# Fitting a nanobody to a Clostridium PilZ domain

How can one binder satisfy both greasy and polar chemistry? This site on a PilZ domain protein from Clostridium sets strands rich in valine and isoleucine beside acidic side chains and a loop of asparagines and lysine. Covering hydrophobic surface is favorable, but any polar group buried along the way needs a partner to replace the water it loses.

The target sequence: MEDAYSYLFNRDQKIRKDIRANERIKYNNHFKVIGINNKNCNYQVFGVDISVSGMGFLTEVQLEKGDLLEIVFRYKNVDIPAVLKIVHVNLCDKGFFVGARFIVLKDTYKKILKQR

The starting nanobody: QVQLVESGGGSVQAGGSLRLSCAASGSTSSINTMGWFRQAPGKEREGVAALRRSDGSTYYADSVKGRFTVSLDNAKNTVYLQMNSLKPEDTALYYCAAGKFGYLLWKYGYPPDYWGQGTQVTVSA

Backbone model:
Amino acid sequence: MEDAYSYLFNRDQKIRKDIRANERIKYNNHFKVIGINNKNCNYQVFGVDISVSGMGFLTEVQLEKGDLLEIVFRYKNVDIPAVLKIVHVNLCDKGFFVGARFIVLKDTYKKILKQR
Amino acid sequence: QVQLVESGGGSVQAGGSLRLSCAASGSTSSINTMGWFRQAPGKEREGVAALRRSDGSTYYADSVKGRFTVSLDNAKNTVYLQMNSLKPEDTALYYCAAGKFGYLLWKYGYPPDYWGQGTQVTVSA
């Protein structure tokens, strides 16, 4: 079982190598999950990285590939609503590392994510 | 495509009651949230109440809590807004709205997927 530190370190190295697909940046902040599969909830999870196409995060909540998450995350002092679809879930020593892609994200918010 | 048709608007004196209805037709299987917005003259459109079909959860604006009730008849694909203890401040054009995801996205600036044409509610002092 890969621990969370090793997983995050390896992911950071992969992100640096995969510049051509999407520019991923460190997020390192909590965000709210306000719905899972069209049911209201109120969880906080730790966002690790973000791009215009998706997010990686840590959580103790059991999620499965294909789950739909309604979220609100803060970036550059803007609260950004979105919907994520879970792509992969990896067990680690502090819960799960989850990769997800945006399936709802307004273009105006995508522009904020692209700013340097 | 989904069509939303509101009915039940009208004029009433303060303290009175009205019941709005919104019937959905068309490709309604993808709709999971139905609700109501309103717009008073010179003001921004604001969310009033909503209901998520999948878990029955409801949302109410603070200004209407305890006075308004949203409900759903799944067999008729119809959402209702029971408005009690009406105040002149409730005067507005009331719009039915529907969408695939939850009403909190609407609160954070995502528009509903579908809108009705609106029904006028006028509350006189």
């Amino acid at each position: 079982m890969e621990d969370a530190y090793s997983y995050l370190f390896n992911r950071d190295q992969k992100i640096r190598k995969d510049i051509r697909a999407n520019e991923r940046i460190k997020y390192n902040n909590h965000f709210k999950v306000i719905g899972i599969n069209n049911k209201n909830c109120n969880y906080q999870v730790f966002g690790v990285d973000i791009s215009v196409s998706g997010m990686g995060f840590l959580t103790e909540v059991q999620l499965e590939k294909g789950d739909l998450l309604e979220i609100v995350f803060r970036y550059k002092n803007v609260d950004i609503p979105a919907v994520l679809k879970i792509v992969h879930v990896n067990l680690c020593d502090k819960g799960f590392f989850v990769g997800a892609r945006f399936i709802v994200l307004k273009d105006t918010y995508k522009k904020i994510l692209k700013q340097r | 495509q989904v069509q939303l048709v509101e009915s039940g608007g009208g004029s009433v004196q303060a303290g009175g009651s009205l019941r709005l209805s919104c019937a959905a037709s068309g490709s309604t299987s993808s709709i999971n949230t139905m609700g109501w917005f309103r717009q008073a003259p010179g003001k921004e459109r604001e969310g009033v109440a909503a209901l998520r079909r999948s878990d029955g959860s409801t949302y109410y604006a603070d200004s209407v809590k305890g006075r308004f009730t949203v409900s759903l008849d799944n067999a008729k694909n119809t959402v209702y807004l029971q408005m009690n203890s009406l105040k002149p401040e409730d005067t507005a054009l009331y719009y039915c709205a529907a969408g695939k995801f939850g009403y909190l996205l609407w609160k954070y600036g995502y528009p509903p997927d579908y809108w009705g044409q609106g029904t006028q509610v006028t509350v006189s002092a």

Residues are numbered sequentially along each chain, rather than by an antibody scheme. All structures and outcomes here are computed predictions, untested by experiment. Each mutant is compared with the parent sequence, meaning the best design so far.

## 1. R52H

The binder's Arg52, in CDR2, hydrogen-bonds to the target's Asn38 and Asn40 and forms a salt bridge with Glu70. With histidine there, the mutant is predicted to bind more loosely than the parent sequence. No reliable pose emerges, but histidine is shorter and mostly neutral, so it probably cannot bridge the same partners.

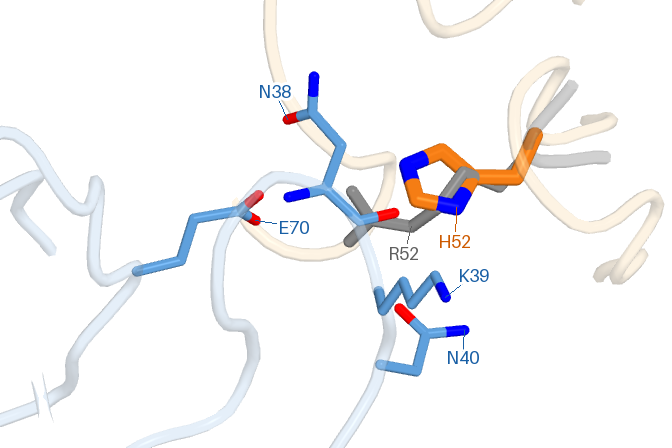
R52H beside target Asn38, Lys39, Asn40 and Glu70, with the old side chain gray, the new one orange and target residues blue. Throughout, dashed lines are the polar contacts of just the one model drawn; a bond that most other predictions lack is treated as absent in the text.

## 2. R52G and S57T

Consider removing the Arg52 side chain while adding a methyl group to the binder's Ser57, which hydrogen-bonds to target Asn40. Predicted affinity falls, and the binder's placement is again uncertain. Losing arginine's polar network is a plausible cause, though the two mutations cannot be separated.

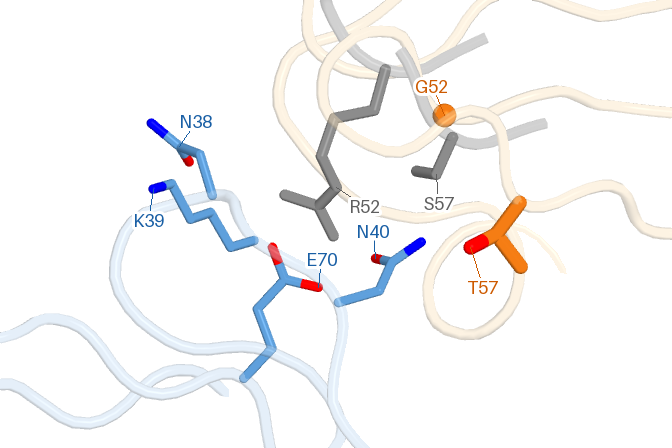
R52G and S57T near target Asn38, Asn40 and Glu70.

## 3. S54N

The binder's Ser54, also in CDR2, hydrogen-bonds to the backbone of target Asn38. The expected effect of asparagine on affinity is beneficial, and this mutant becomes the parent sequence. Asn54 keeps that bond, adds another to the target's Asn37 backbone, and rests against Asn38 and Lys39. Its longer amide appears to reach more of the loop.

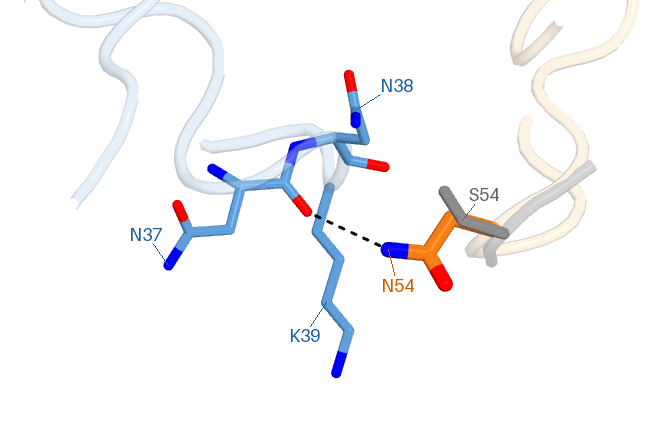
S54N with target Asn37, Asn38 and Lys39.

## 4. D55S and S57K

The binder's Asp55 lies against target Lys39 and hydrogen-bonds to the Asn40 backbone, while its neighbor Ser57 also bonds to Asn40. Changing them to serine and lysine is predicted to loosen binding greatly. There is no trustworthy pose to inspect, but removing a negative charge and adding a positive one near the target's Lys39 may be unfavorable.

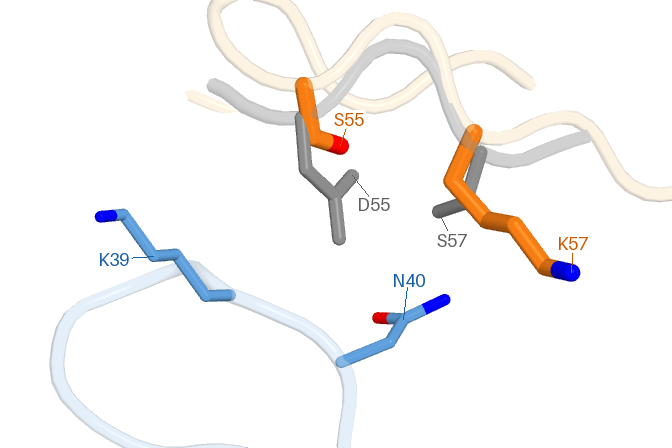
D55S and S57K beside target Lys39 and Asn40.

## 5. N54S and Y110I

Here the binder's Asn54 gives up its amide on the target loop, and Tyr110 in CDR3 becomes isoleucine. The tyrosine hydrogen-bonds to the backbones of target Pro81 and Lys106 and touches both residues, along with Val104 and Tyr109. Modelled affinity rises, and both mutations are carried forward.

Ser54 retains only its bond to the target's Asn38 backbone. Ile110 sits on target Pro81 and Val104, and the binder's Leu105 now meets target Glu70. Because position 54 is back to its starting residue, the gain points to Y110I. A compact hydrophobic side chain may fit better here, although the contacts alone do not explain why it outweighs the lost hydrogen bonds.

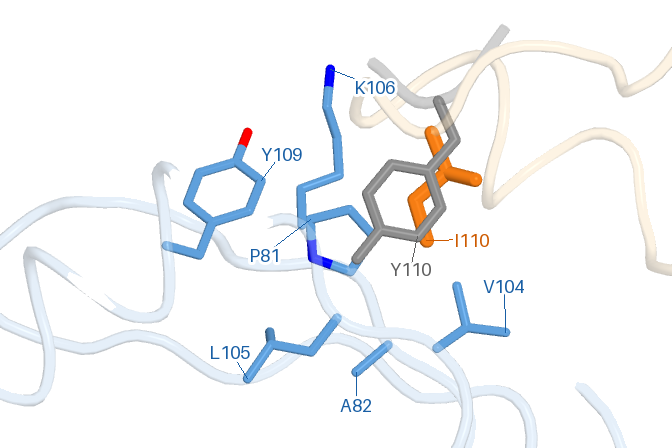
Y110I among target Pro81, Val104, Lys106 and Tyr109.

## 6. T33S and F101W

The binder's Thr33, in CDR1, makes no lasting contact with the target, whereas Phe101 in CDR3 lies on target Glu70, Val83 and Val104. The expected effect of serine and tryptophan is beneficial, and the pair joins the parent sequence.

Ser33 also stays off the target. Trp101 keeps the two valines and trades target Glu70 for Leu68 and Ile103, while the binder's Tyr103 gains a hydrogen bond to target Asn40. The larger ring plausibly covers more hydrophobic surface, but an indirect contribution from Ser33 remains possible.

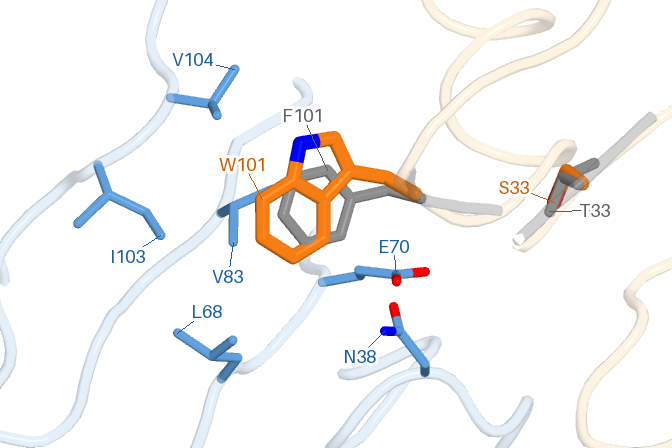
F101W and T33S, with target Leu68, Glu70, Val83, Ile103 and Val104.

## 7. R52Q and S54W

This mutant replaces the binder's Arg52, which links the target loop to Glu70, and Ser54, which bonds to the Asn38 backbone. Binding is predicted to be looser. Gln52 keeps only a hydrogen bond to target Asn40, and Trp54 leans on Asn38 without bonding to it. The binder's Tyr108 picks up target Ile34, apparently too little to offset the lost polar interactions.

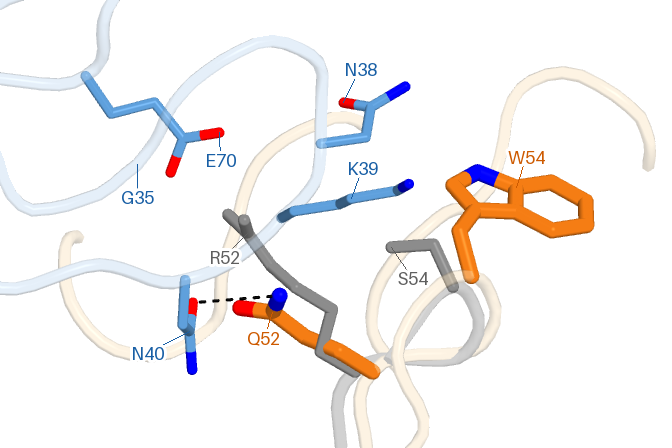
R52Q and S54W near target Asn38, Asn40 and Glu70.

## 8. W101F and L105M

Consider shrinking the binder's Trp101, on its hydrophobic patch, while swapping methionine for Leu105, which touches target Ile34, Glu70 and Pro81. Computed affinity drops sharply. Phe101 loses target Leu68 and Ile103 and returns to Glu70. Met105 adds target Ala82, but the binder's Leu104 leaves Ile34. The result fits a preference for tryptophan at 101, though methionine may share the cost.

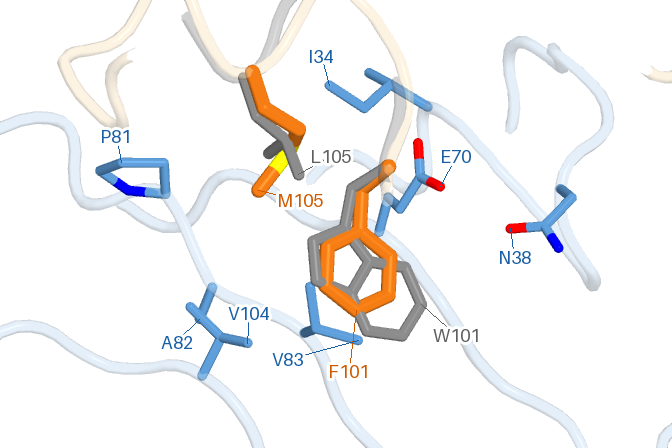
L105M and W101F with target Ile34, Glu70, Pro81, Val83 and Val104.

## 9. R52T and Y108R

Threonine replaces the salt-bridging Arg52, and arginine replaces the binder's Tyr108, a CDR3 residue lying across target Val72, Asp79 and Pro81. The expected effect on affinity is strongly detrimental, and no dependable pose results. Threonine is probably too short to reach target Glu70, while arginine may cover the valine and proline less well than an aromatic ring.

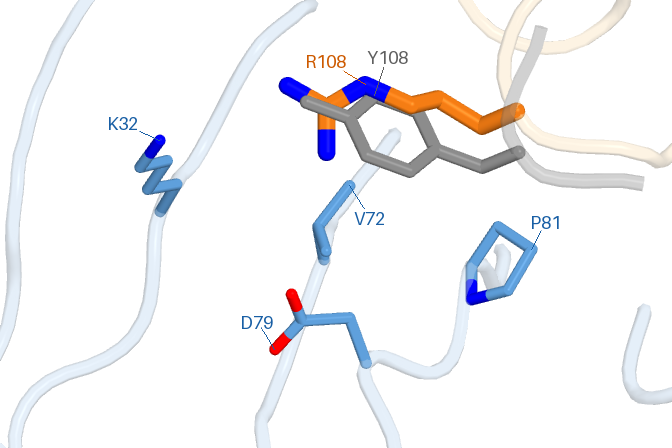
Y108R near target Lys32, Val72, Asp79 and Pro81.

## 10. N32D

The binder's Asn32, in CDR1, rests against target Asn38. With aspartate, binding is predicted to be about on par with the parent sequence, which stays unchanged. The similarly shaped Asp32 makes the same contact, suggesting that this spot tolerates a negative charge without rewarding it.

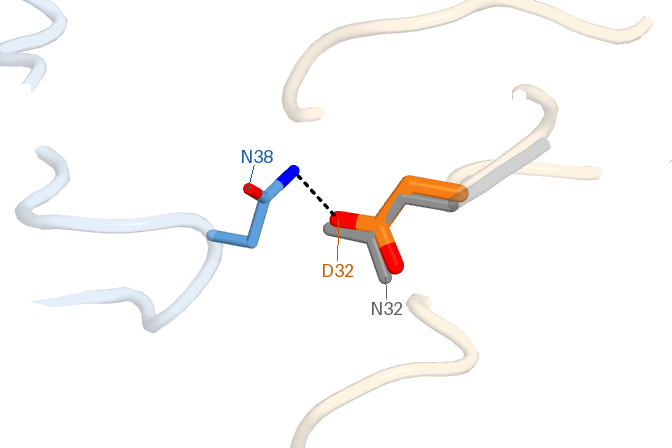
N32D beside target Asn38.

## 11. R52H

Consider histidine at 52 again, now in a parent sequence whose Arg52 touches target Asn38, Lys39, Asn40 and Glu70. Modelled affinity is lowered. His52 merely lies against Asn38, with no hydrogen bonds or salt bridge, and the binder's Asp55 loses target Lys39. This supports the idea that arginine's reach and charged tip help organize the loop contacts.

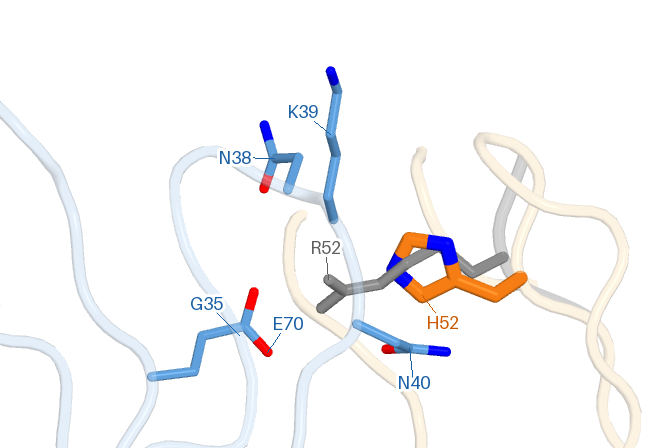
R52H with target Asn38, Lys39, Asn40 and Glu70.

## 12. Y108V and G109A

Valine replaces the binder's Tyr108 ring over target Val72 and Pro81, and alanine replaces Gly109, whose backbone hydrogen-bonds to target Lys106. The predicted effect is severely detrimental, leaving the pose unresolved. Valine offers less surface, and alanine could restrict a backbone shape that glycine allows. Either might be responsible.

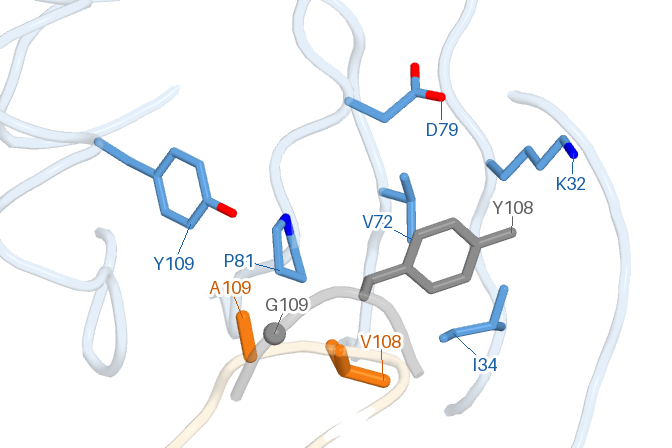
Y108V and G109A near target Val72, Asp79, Pro81 and Tyr109.

## 13. N32Y and D55S

The binder's Asn32, next to target Asn38, becomes tyrosine, and Asp55, which engages target Lys39 and Asn40, becomes serine. Much looser binding is predicted. Tyr32 still touches Asn38, but Ser55 has no steady hold on the target. Both mutants containing D55S fare badly, which implicates the lost aspartate, although each carries a second mutation.

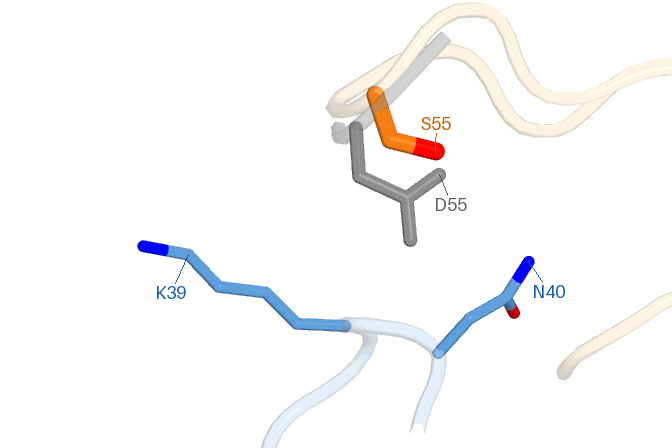
D55S beside target Lys39 and Asn40.

## 14. R52K and Y108E

Consider keeping the positive charge at the binder's position 52, opposite target Glu70, while replacing Tyr108 with glutamate near target Val72, Asp79 and Pro81. Predicted affinity falls steeply.

Lys52 still hydrogen-bonds to the target's Asn38 and Asn40 but forms no salt bridge, and the binder's Asp55 slips off target Lys39. Glu108 keeps the valine and proline but loses Asp79, which may repel it. Charge alone does not seem to reproduce arginine's contacts, though the penalty cannot be divided between the mutations.

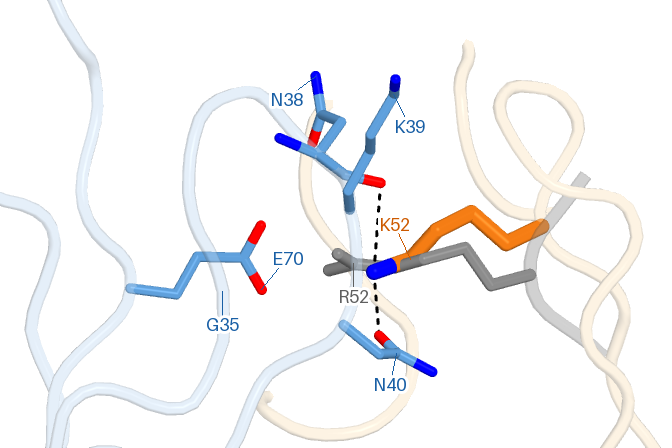
R52K with target Asn38, Lys39, Asn40 and Glu70.

## 15. R52Q and W101L

Glutamine replaces the binder's Arg52 at the polar loop, and leucine replaces Trp101 over target Leu68, Val83, Ile103 and Val104. The expected effect on affinity is detrimental. Gln52 hydrogen-bonds to target Asn38 and Asn40 without the salt bridge, while Leu101 only grazes the surface. The binder's Tyr108 gains target Ile34, but both main contact regions appear weakened.

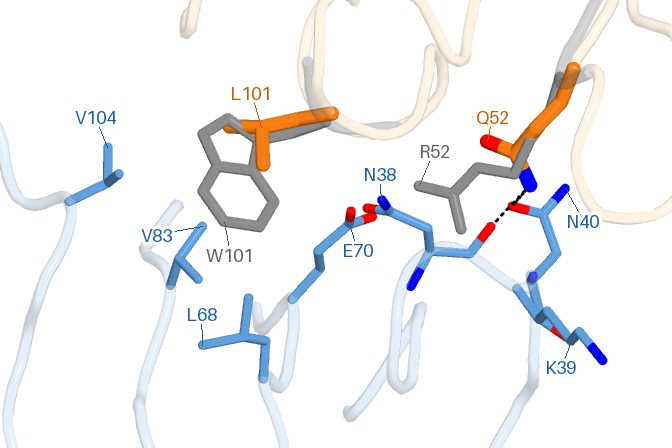
R52Q and W101L with target Asn38, Asn40, Leu68, Glu70, Val83 and Val104.

## What this target wants

The best design is mutant 6, which differs from the start by T33S, F101W and Y110I. It is predicted to bind far better than the starting nanobody, with moderate confidence in the modelled interface.

Its sequence: QVQLVESGGGSVQAGGSLRLSCAASGSTSSINSMGWFRQAPGKEREGVAALRRSDGSTYYADSVKGRFTVSLDNAKNTVYLQMNSLKPEDTALYYCAAGKWGYLLWKYGIPPDYWGQGTQVTVSA

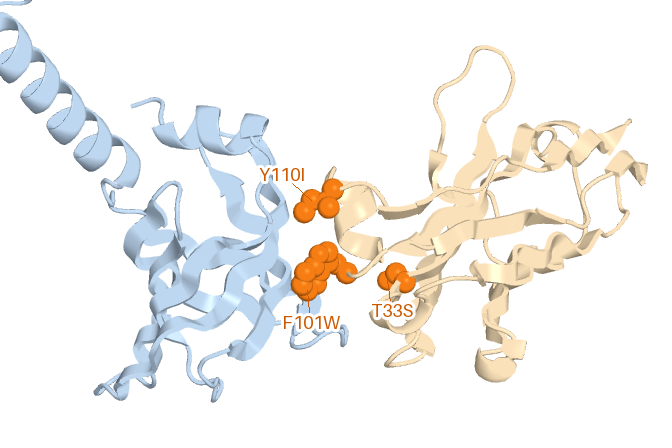
The final complex, with the target pale blue, the binder pale orange and side chains that differ from the start shown as orange spheres.

Against the target's polar loop, the predictions favor a binder with arginine at 52, reaching Asn38, Asn40 and Glu70 together. Aspartate at 55 and serine at 57 support it, while 54 suits a small hydrogen-bonding residue, with asparagine preferred to serine in the one direct comparison.

Across the target's strands, they favor hydrophobic coverage from CDR3: tryptophan at 101 over Leu68, Val83, Ile103 and Val104, leucines at 104 and 105 on Ile34, tyrosine at 108 over Val72 and Pro81, and isoleucine at 110 beside Pro81. The binder's Gly102 and Gly109 add backbone hydrogen bonds to target Glu70 and Lys106.

The clearest thing to avoid is replacing the binder's Arg52. The predictions also discourage removing Asp55, shrinking Trp101, or putting a small or charged residue at 108, though those lessons rest on paired mutations.